A phenylalanine on a loop of the target, a DUF2141 domain-containing protein from Pseudomonadota, draws side chains from two helices of a 74-residue minibinder. All structures and binding outcomes here come from computer prediction, and none has been measured.

Target sequence: MRRAVAALALFPILGGGSPLATLEIDFTKLRSSRGLLQVCIAPAPAVFPDCRDGGGAIKRTIPASSAQLRVTALAPGDYAVAVIHDANGNGRLDTVMGIPREGFGFSRNPAIGFGPPRFTAAQFPLTGGSDRQEVRIRYLL

Starting binder: DEDEEEERLEREVEEAMRRIIRAKSPDPELMREFRRKFRKLRRFLKKRGGGMSIFLYAAQGYKFLKYYEKNFAQ

Modelled complex:
Amino acid sequence: MRRAVAALALFPILGGGSPLATLEIDFTKLRSSRGLLQVCIAPAPAVFPDCRDGGGAIKRTIPASSAQLRVTALAPGDYAVAVIHDANGNGRLDTVMGIPREGFGFSRNPAIGFGPPRFTAAQFPLTGGSDRQEVRIRYLL
Amino acid sequence: DEDEEEERLEREVEEAMRRIIRAKSPDPELMREFRRKFRKLRRFLKKRGGGMSIFLYAAQGYKFLKYYEKNFAQ
Repeated sequence: MRRAVAALALFPILGGGSPLATLEIDFTKLRSSRGLLQVCIAPAPAVFPDCRDGGGAIKRTIPASSAQLRVTALAPGDYAVAVIHDANGNGRLDTVMGIPREGFGFSRNPAIGFGPPRFTAAQFPLTGGSDRQEVRIRYLL
Repeated sequence: DEDEEEERLEREVEEAMRRIIRAKSPDPELMREFRRKFRKLRRFLKKRGGGMSIFLYAAQGYKFLKYYEKNFAQ
């Protein structure tokens, strides 16, 4: 019978180039289609949820009316998504003396305590091929 | 470590908010403590560059300011 042992060992060793992934994100439960969605796609805890510079974060701004984002050519790995629905489209929090009107969401739709969830509560694996995530937008008021 | 400091400031604000929620009557000292701790957290996050974090903490903080106004200022 076989010398298949050498073939099996060779197969895993050559796995250095995983196929790039495509991420599709559906943003649901929007109260309106007005304004912008400001999206952070974080490949590591250090840049989630703020997409600070220098960490490989992917930032996207799309019309809220699109309600969908497609990102191609992503390296396989664990990712987490954070989004703000900026209903005014001004790119700022409306926090001065008023109640913030913006919405927010996170991948995996975790329960929200005080502040953003940890990366581990929002993370999902991207493998080669396509992955689709639903992110429900929530509003505190 | 900046991550540890952020976590500490977050817990302090959360505890201050919980004390206000548990109090059934007006307590201006609890509200002063919350405002002080909330300003400290916001200042730290602003320096660190936490846009989403600043948004969510601010929204939650203003929600509790409205809670106080509804239940104690009237």

That phenylalanine, F114, meets V13, E14 and M17 on the binder's first helix and Y57 and Q60 on its third. The binder loop leading into helix 3 runs past target D50, while the start of that helix covers hydrophobic strand residues, including target I84, F104 and F106. Each mutant is made from the best design so far, called the parent, and compared with it.

## A59E

Binder A59, on helix 3, rests against target P100. With glutamate in its place, predicted affinity falls. The new side chain reaches target L140 but lies near E102, and binder F55 loses contact with target F104. Like-charge repulsion and extra bulk probably both count against it.

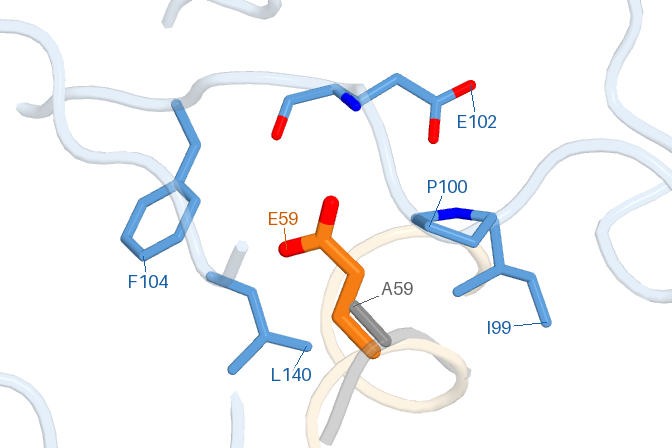
A59E is shown with the old side chain in gray, the new one in orange, and target residues including P100, E102 and L140 in blue. These views use one predicted model apiece and draw its polar contacts as dashes; the discussion ignores those that don't recur across predictions.

## F55M and Y57A

Two aromatic residues of helix 3 change together: F55, which touches target I84, L93 and E102 through F104, and Y57, which lies on F114, G115 and P116. Predicted affinity falls steeply, and the binder can no longer be placed reliably. Losing the tyrosine ring may leave the F114 loop poorly covered, but either change could be responsible.

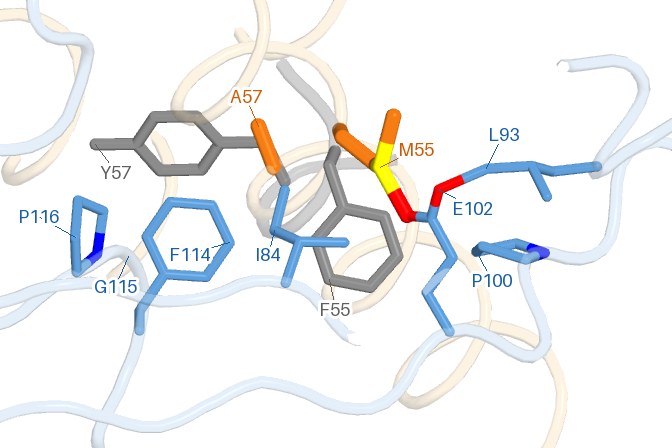
F55M and Y57A are shown with target I84, L93, E102 and F114 through P116.

## E7R and Y57M

Binder E7, on helix 1, forms a salt bridge with target R118, and Y57 covers the F114 loop. Changing both is expected to reduce affinity greatly, and no dependable complex emerges. Arginine would turn an attraction into a repulsion, while methionine lacks a flat ring to lay against proline. The two effects cannot be separated here.

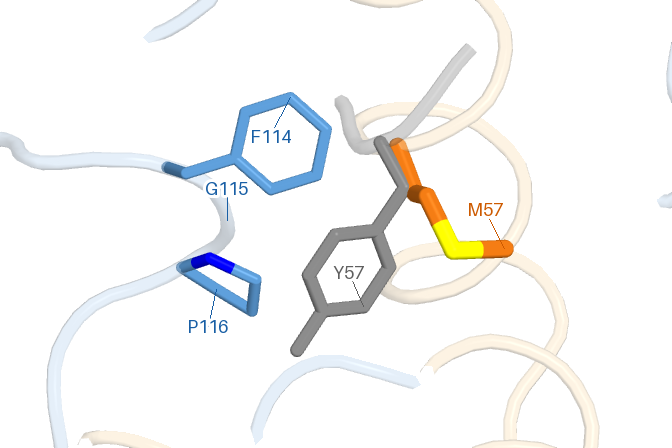
Y57M is shown beside target F114, G115 and P116.

## M52L and I54E

M52, in the binder loop, contacts target P49, A82, V83, I84 and F106, while I54 on helix 3 touches L93. Predicted affinity rises, and both changes are carried forward.

L52 keeps the backbone hydrogen bond to target D50 and sits against I84 and F106. E54 has no consistent partner, and binder G51 loses its bond to D50. The gain is not evident from the contacts. Leucine may be cheaper to hold still than flexible methionine, or glutamate may suit an exposed position.

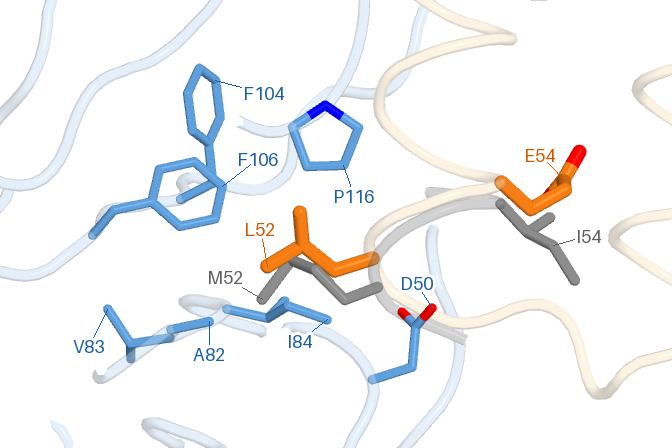
M52L and I54E are shown with target residues including D50, I84 and F106.

## A59V

Binder A59, the alanine that starts out against target P100, now becomes valine. This mutant is expected to reduce affinity. Valine touches both P100 and L140, and elsewhere binder E6 comes close to the like-charged target D50. Since a neutral replacement loses ground as glutamate does, position 59 probably has room only for a small side chain.

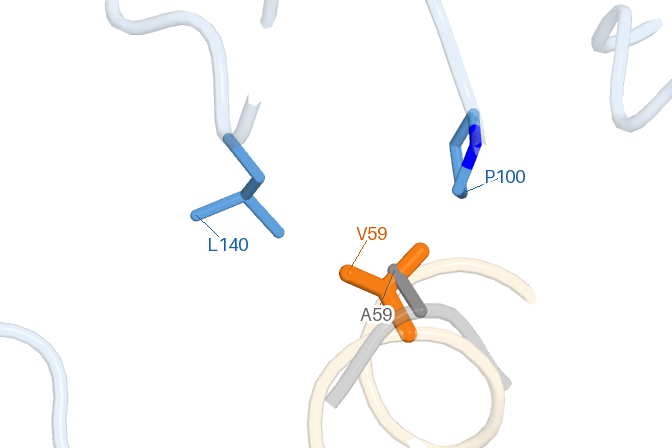
A59V is shown with target P100 and L140.

## S53K

At the start of helix 3, binder S53 hydrogen-bonds to target D50 through both backbone and side chain. Lysine leaves predicted affinity about level, so the parent keeps serine. K53 retains the backbone bond and lies along target P49 and P116, while binder F38 gains contact with F114. The added packing may offset the lost side-chain bond.

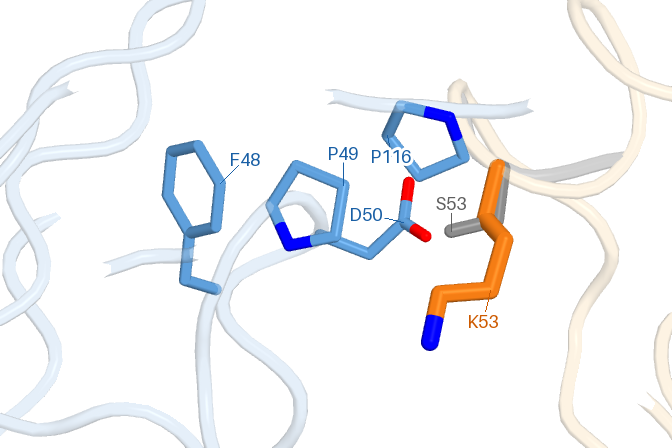
S53K is shown among target F48, P49, D50 and P116.

## L52Y

Tyrosine replaces binder L52, which sits against target I84 and F106. Predicted affinity falls. The ring touches a broad patch, including target C40, P49 and A82 through I84, and its hydroxyl bonds to the backbone of Q38 and V39, but contact with F106 is gone. Perhaps the bulky ring fits awkwardly, or burying its hydroxyl costs more than the bonds repay. More contacts need not mean a better fit.

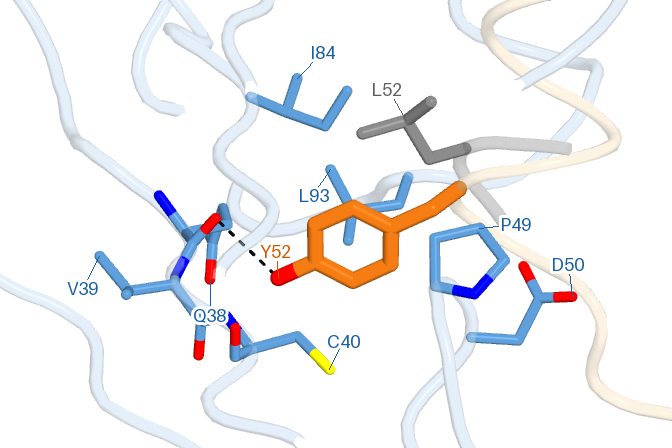
L52Y is shown with target residues including Q38, V39, C40 and I84.

## F55P

In the parent, binder F55 lies against target P100, E102 and F104. Proline here is expected to enhance affinity, and the change is kept.

P55 contacts target I84 and F104. Binder L52 now reaches F104 too, E10 meets F114, and a backbone bond to target R52 passes from binder R48 to G49. Proline is often well tolerated in a helix's first turn, where it may stiffen the backbone and let its neighbors settle against the target.

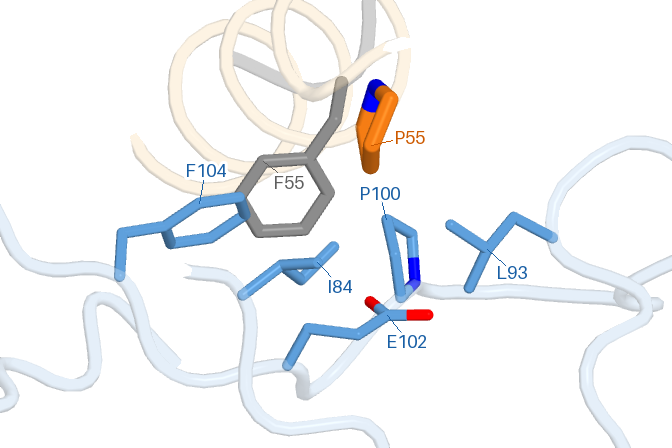
F55P is shown with target I84, L93, P100, E102 and F104.

## G51I

G51, in the binder loop, only grazes target D50. With isoleucine there, predicted affinity rises, and this mutant becomes the parent.

I51 lies against target Q38, V39, C40 and D50 and makes a backbone-to-backbone hydrogen bond with D50. Its neighbor L52 also picks up target P49. The branched side chain likely covers strand surface that glycine leaves unused, while restricting the loop to a shape suited to hydrogen bonding.

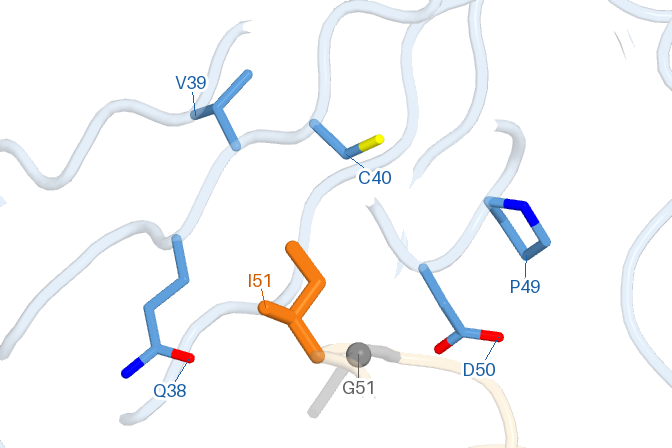
G51I is shown with target Q38, V39, C40, P49 and D50.

## G50Y

The adjacent binder glycine, G50, makes only glancing contact with target D50 and R52. Tyrosine sends predicted affinity sharply down. No trustworthy bound arrangement remains to explain why, but the loop may need backbone angles that favor glycine, or may lack space for a ring.

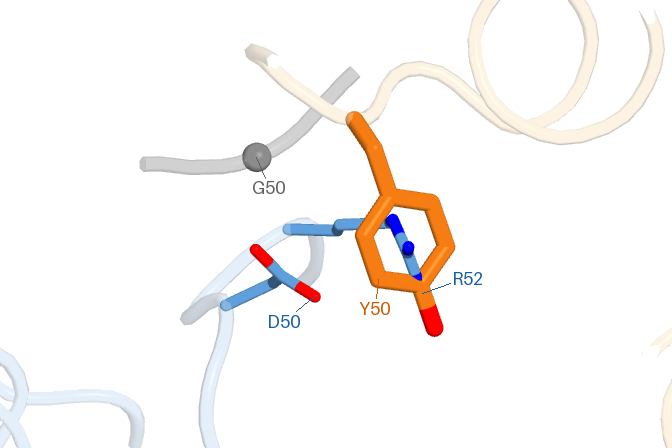
G50Y is overlaid on the parent's bound position, beside target D50 and R52.

## G50Y and L52I

The same glycine change is paired with one at binder L52, which now contacts target P49, A82, V83, F104 and F106. Again predicted affinity falls a long way, with no reliable placement of the binder. G50Y does this alone, so the result says little about isoleucine.

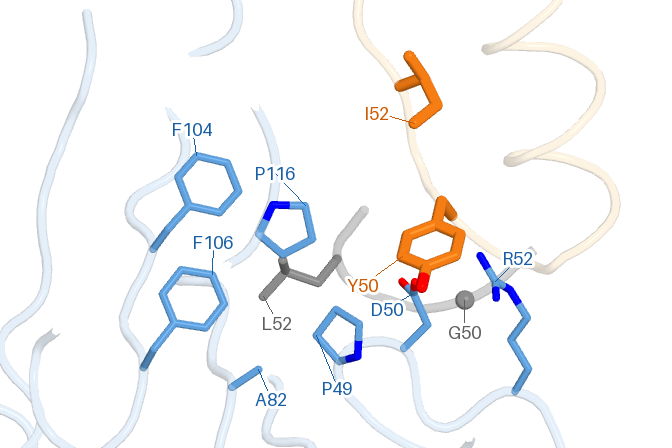
L52I and G50Y are overlaid on the parent's bound position, near target P49, D50, R52 and F106.

## E14R

Binder E14, on helix 1, leans on target F114. Reversing its charge has little effect on predicted affinity, and the parent stands. Arginine touches the same ring, which suggests that the contact depends on the side chain's carbon stem more than its charged tip.

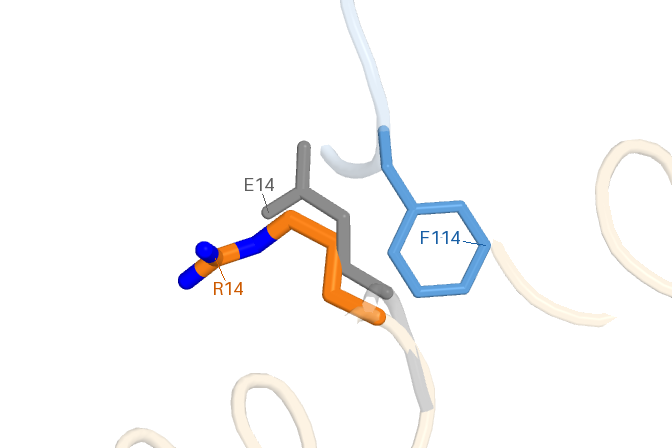
E14R is shown next to target F114.

## M17L and L52N

Binder M17 touches target F114, while L52 occupies the hydrophobic patch around V83, F104 and F106. Together these changes are expected to reduce affinity severely, and the modelled complex becomes uncertain. Putting polar asparagine into that patch is a plausible cause, though a shorter reach at position 17 may contribute.

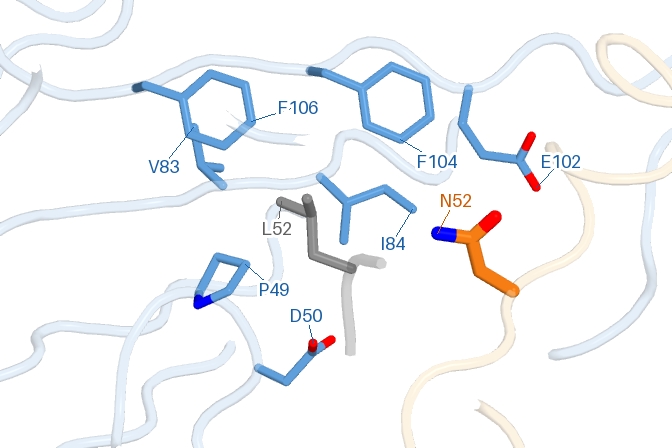
L52N is overlaid on the parent's bound position, with target residues including V83, I84, F104 and F106.

## E14K and L52I

This mutant alters binder E14, beside target F114, and L52, on the hydrophobic strands. Predicted affinity is essentially unchanged, and neither change is kept.

K14 still touches F114. I52 contacts target A82, V83 and I84 but leaves the two strand phenylalanines. Binder I51 loses Q38 and V39, and G49 loses its bond to R52. Position 52 seems to tolerate another aliphatic residue of the same size, at least alongside K14.

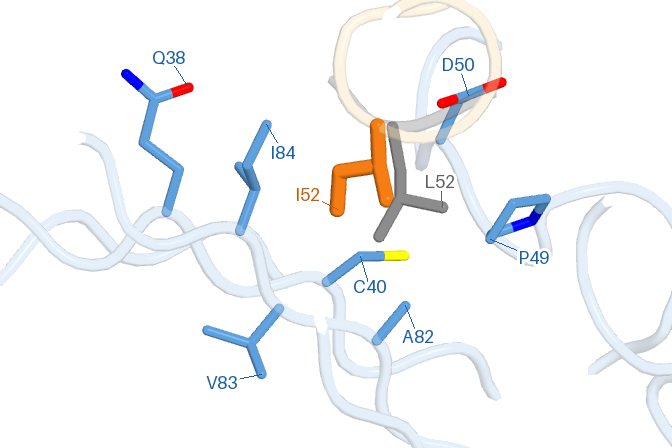
L52I is shown with target residues including D50, A82, V83 and I84.

## S53N and P55T

Binder S53 bonds to target D50, and P55 sits on I84 and F104. Replacing both brings a large fall in predicted affinity, leaving no credible complex to inspect. Both lie in the first turn of helix 3, so the pair may disturb the geometry that presents the backbone to D50. Their separate shares are unknown.

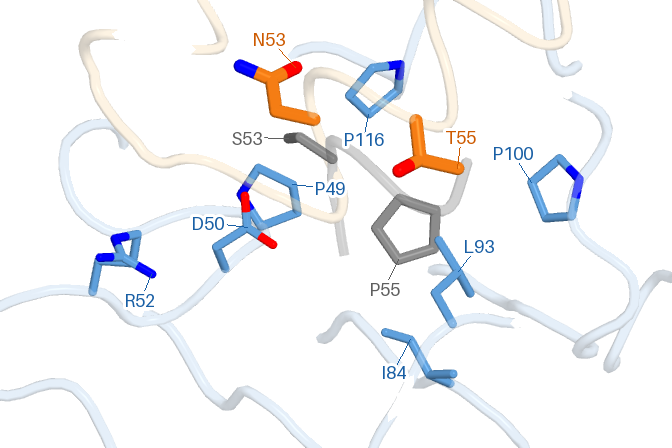
S53N and P55T are shown with target residues including P49, D50 and I84.

## Y62R

Farther along helix 3, binder Y62 rests on target P100. Arginine is expected to reduce affinity. It finds no lasting partner, and the binder loop's contacts shift as well: L52 gains target I84, but I51 loses Q38 and V39, and G49 its bond to R52. An aromatic face probably suits the proline ring better than a flexible, charged chain does.

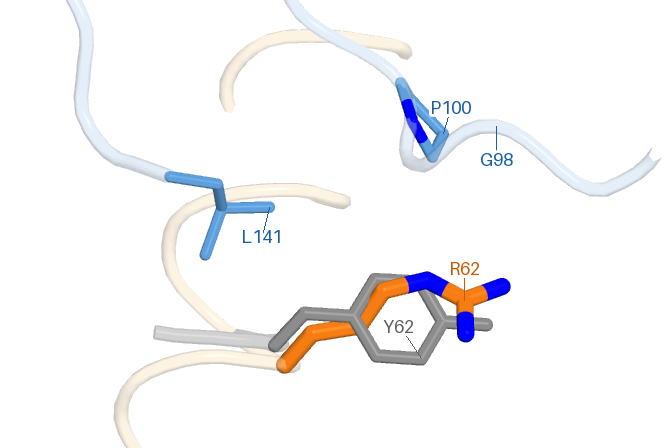
Y62R is shown with target G98, P100 and L141.

## L56Q and K63R

Binder L56 spans target F104, F106, G115 and P116, while K63 lies against L140 and L141. Predicted affinity falls heavily, and the binder's position cannot be assigned with confidence. Glutamine would put a polar amide in the hydrophobic center of the interface, making it the likelier culprit, although the milder K63R is not tested alone.

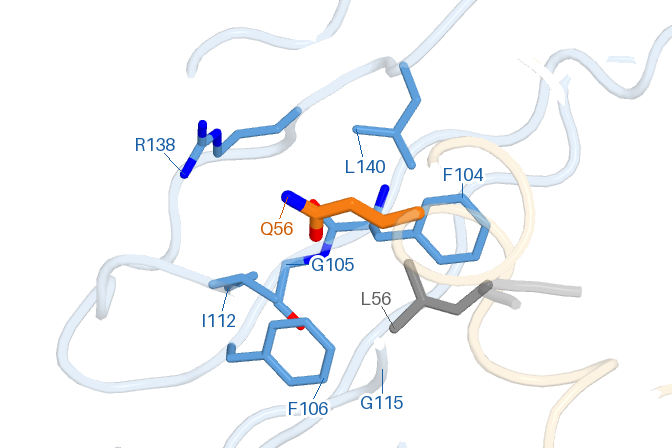
L56Q is overlaid on the parent's bound position, with target residues including F104, F106 and G115.

## The resulting design

The best design is the parent produced by G51I, which also carries M52L, I54E and F55P. Its predicted affinity is far above that of the starting binder, and its interface is modelled with confidence.

Final binder: DEDEEEERLEREVEEAMRRIIRAKSPDPELMREFRRKFRKLRRFLKKRGGILSEPLYAAQGYKFLKYYEKNFAQ

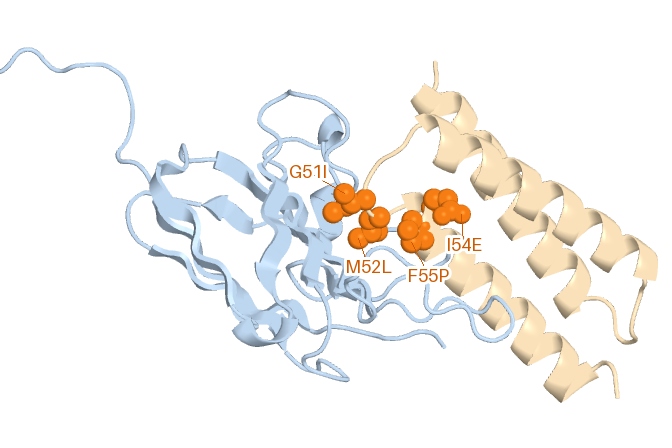
The final complex is shown with the target in pale blue, the binder in pale orange, and the side chains from G51I, M52L, I54E and F55P as orange spheres.

## What this target wants

The predictions favor compact hydrophobic side chains where the binder loop enters helix 3: isoleucine at 51 against target Q38 through C40, leucine at 52 on the hydrophobic strands, and proline at 55 against I84 and F104. The backbone of binder residues 51 to 53 supplies hydrogen bonds to target D50. Nearby, the predictions favor keeping glycine at 50, a small residue at 59 and tyrosine at 62 on target P100.

Binder L56 and Y57 cover the F114 loop, helped by V13, M17 and the hydrogen bonds of Q60, while E6 and E7 pair with target R52 and R118. Support for these positions is less direct, coming from modelled contacts or paired changes. Position 14 appears to accept either charge.

The predictions argue against tyrosine at binder position 50 or 52, added bulk or negative charge at 59, and arginine at 62. More tentatively, they disfavor polar residues at 52, 55 and 56, and losing the ring at 57.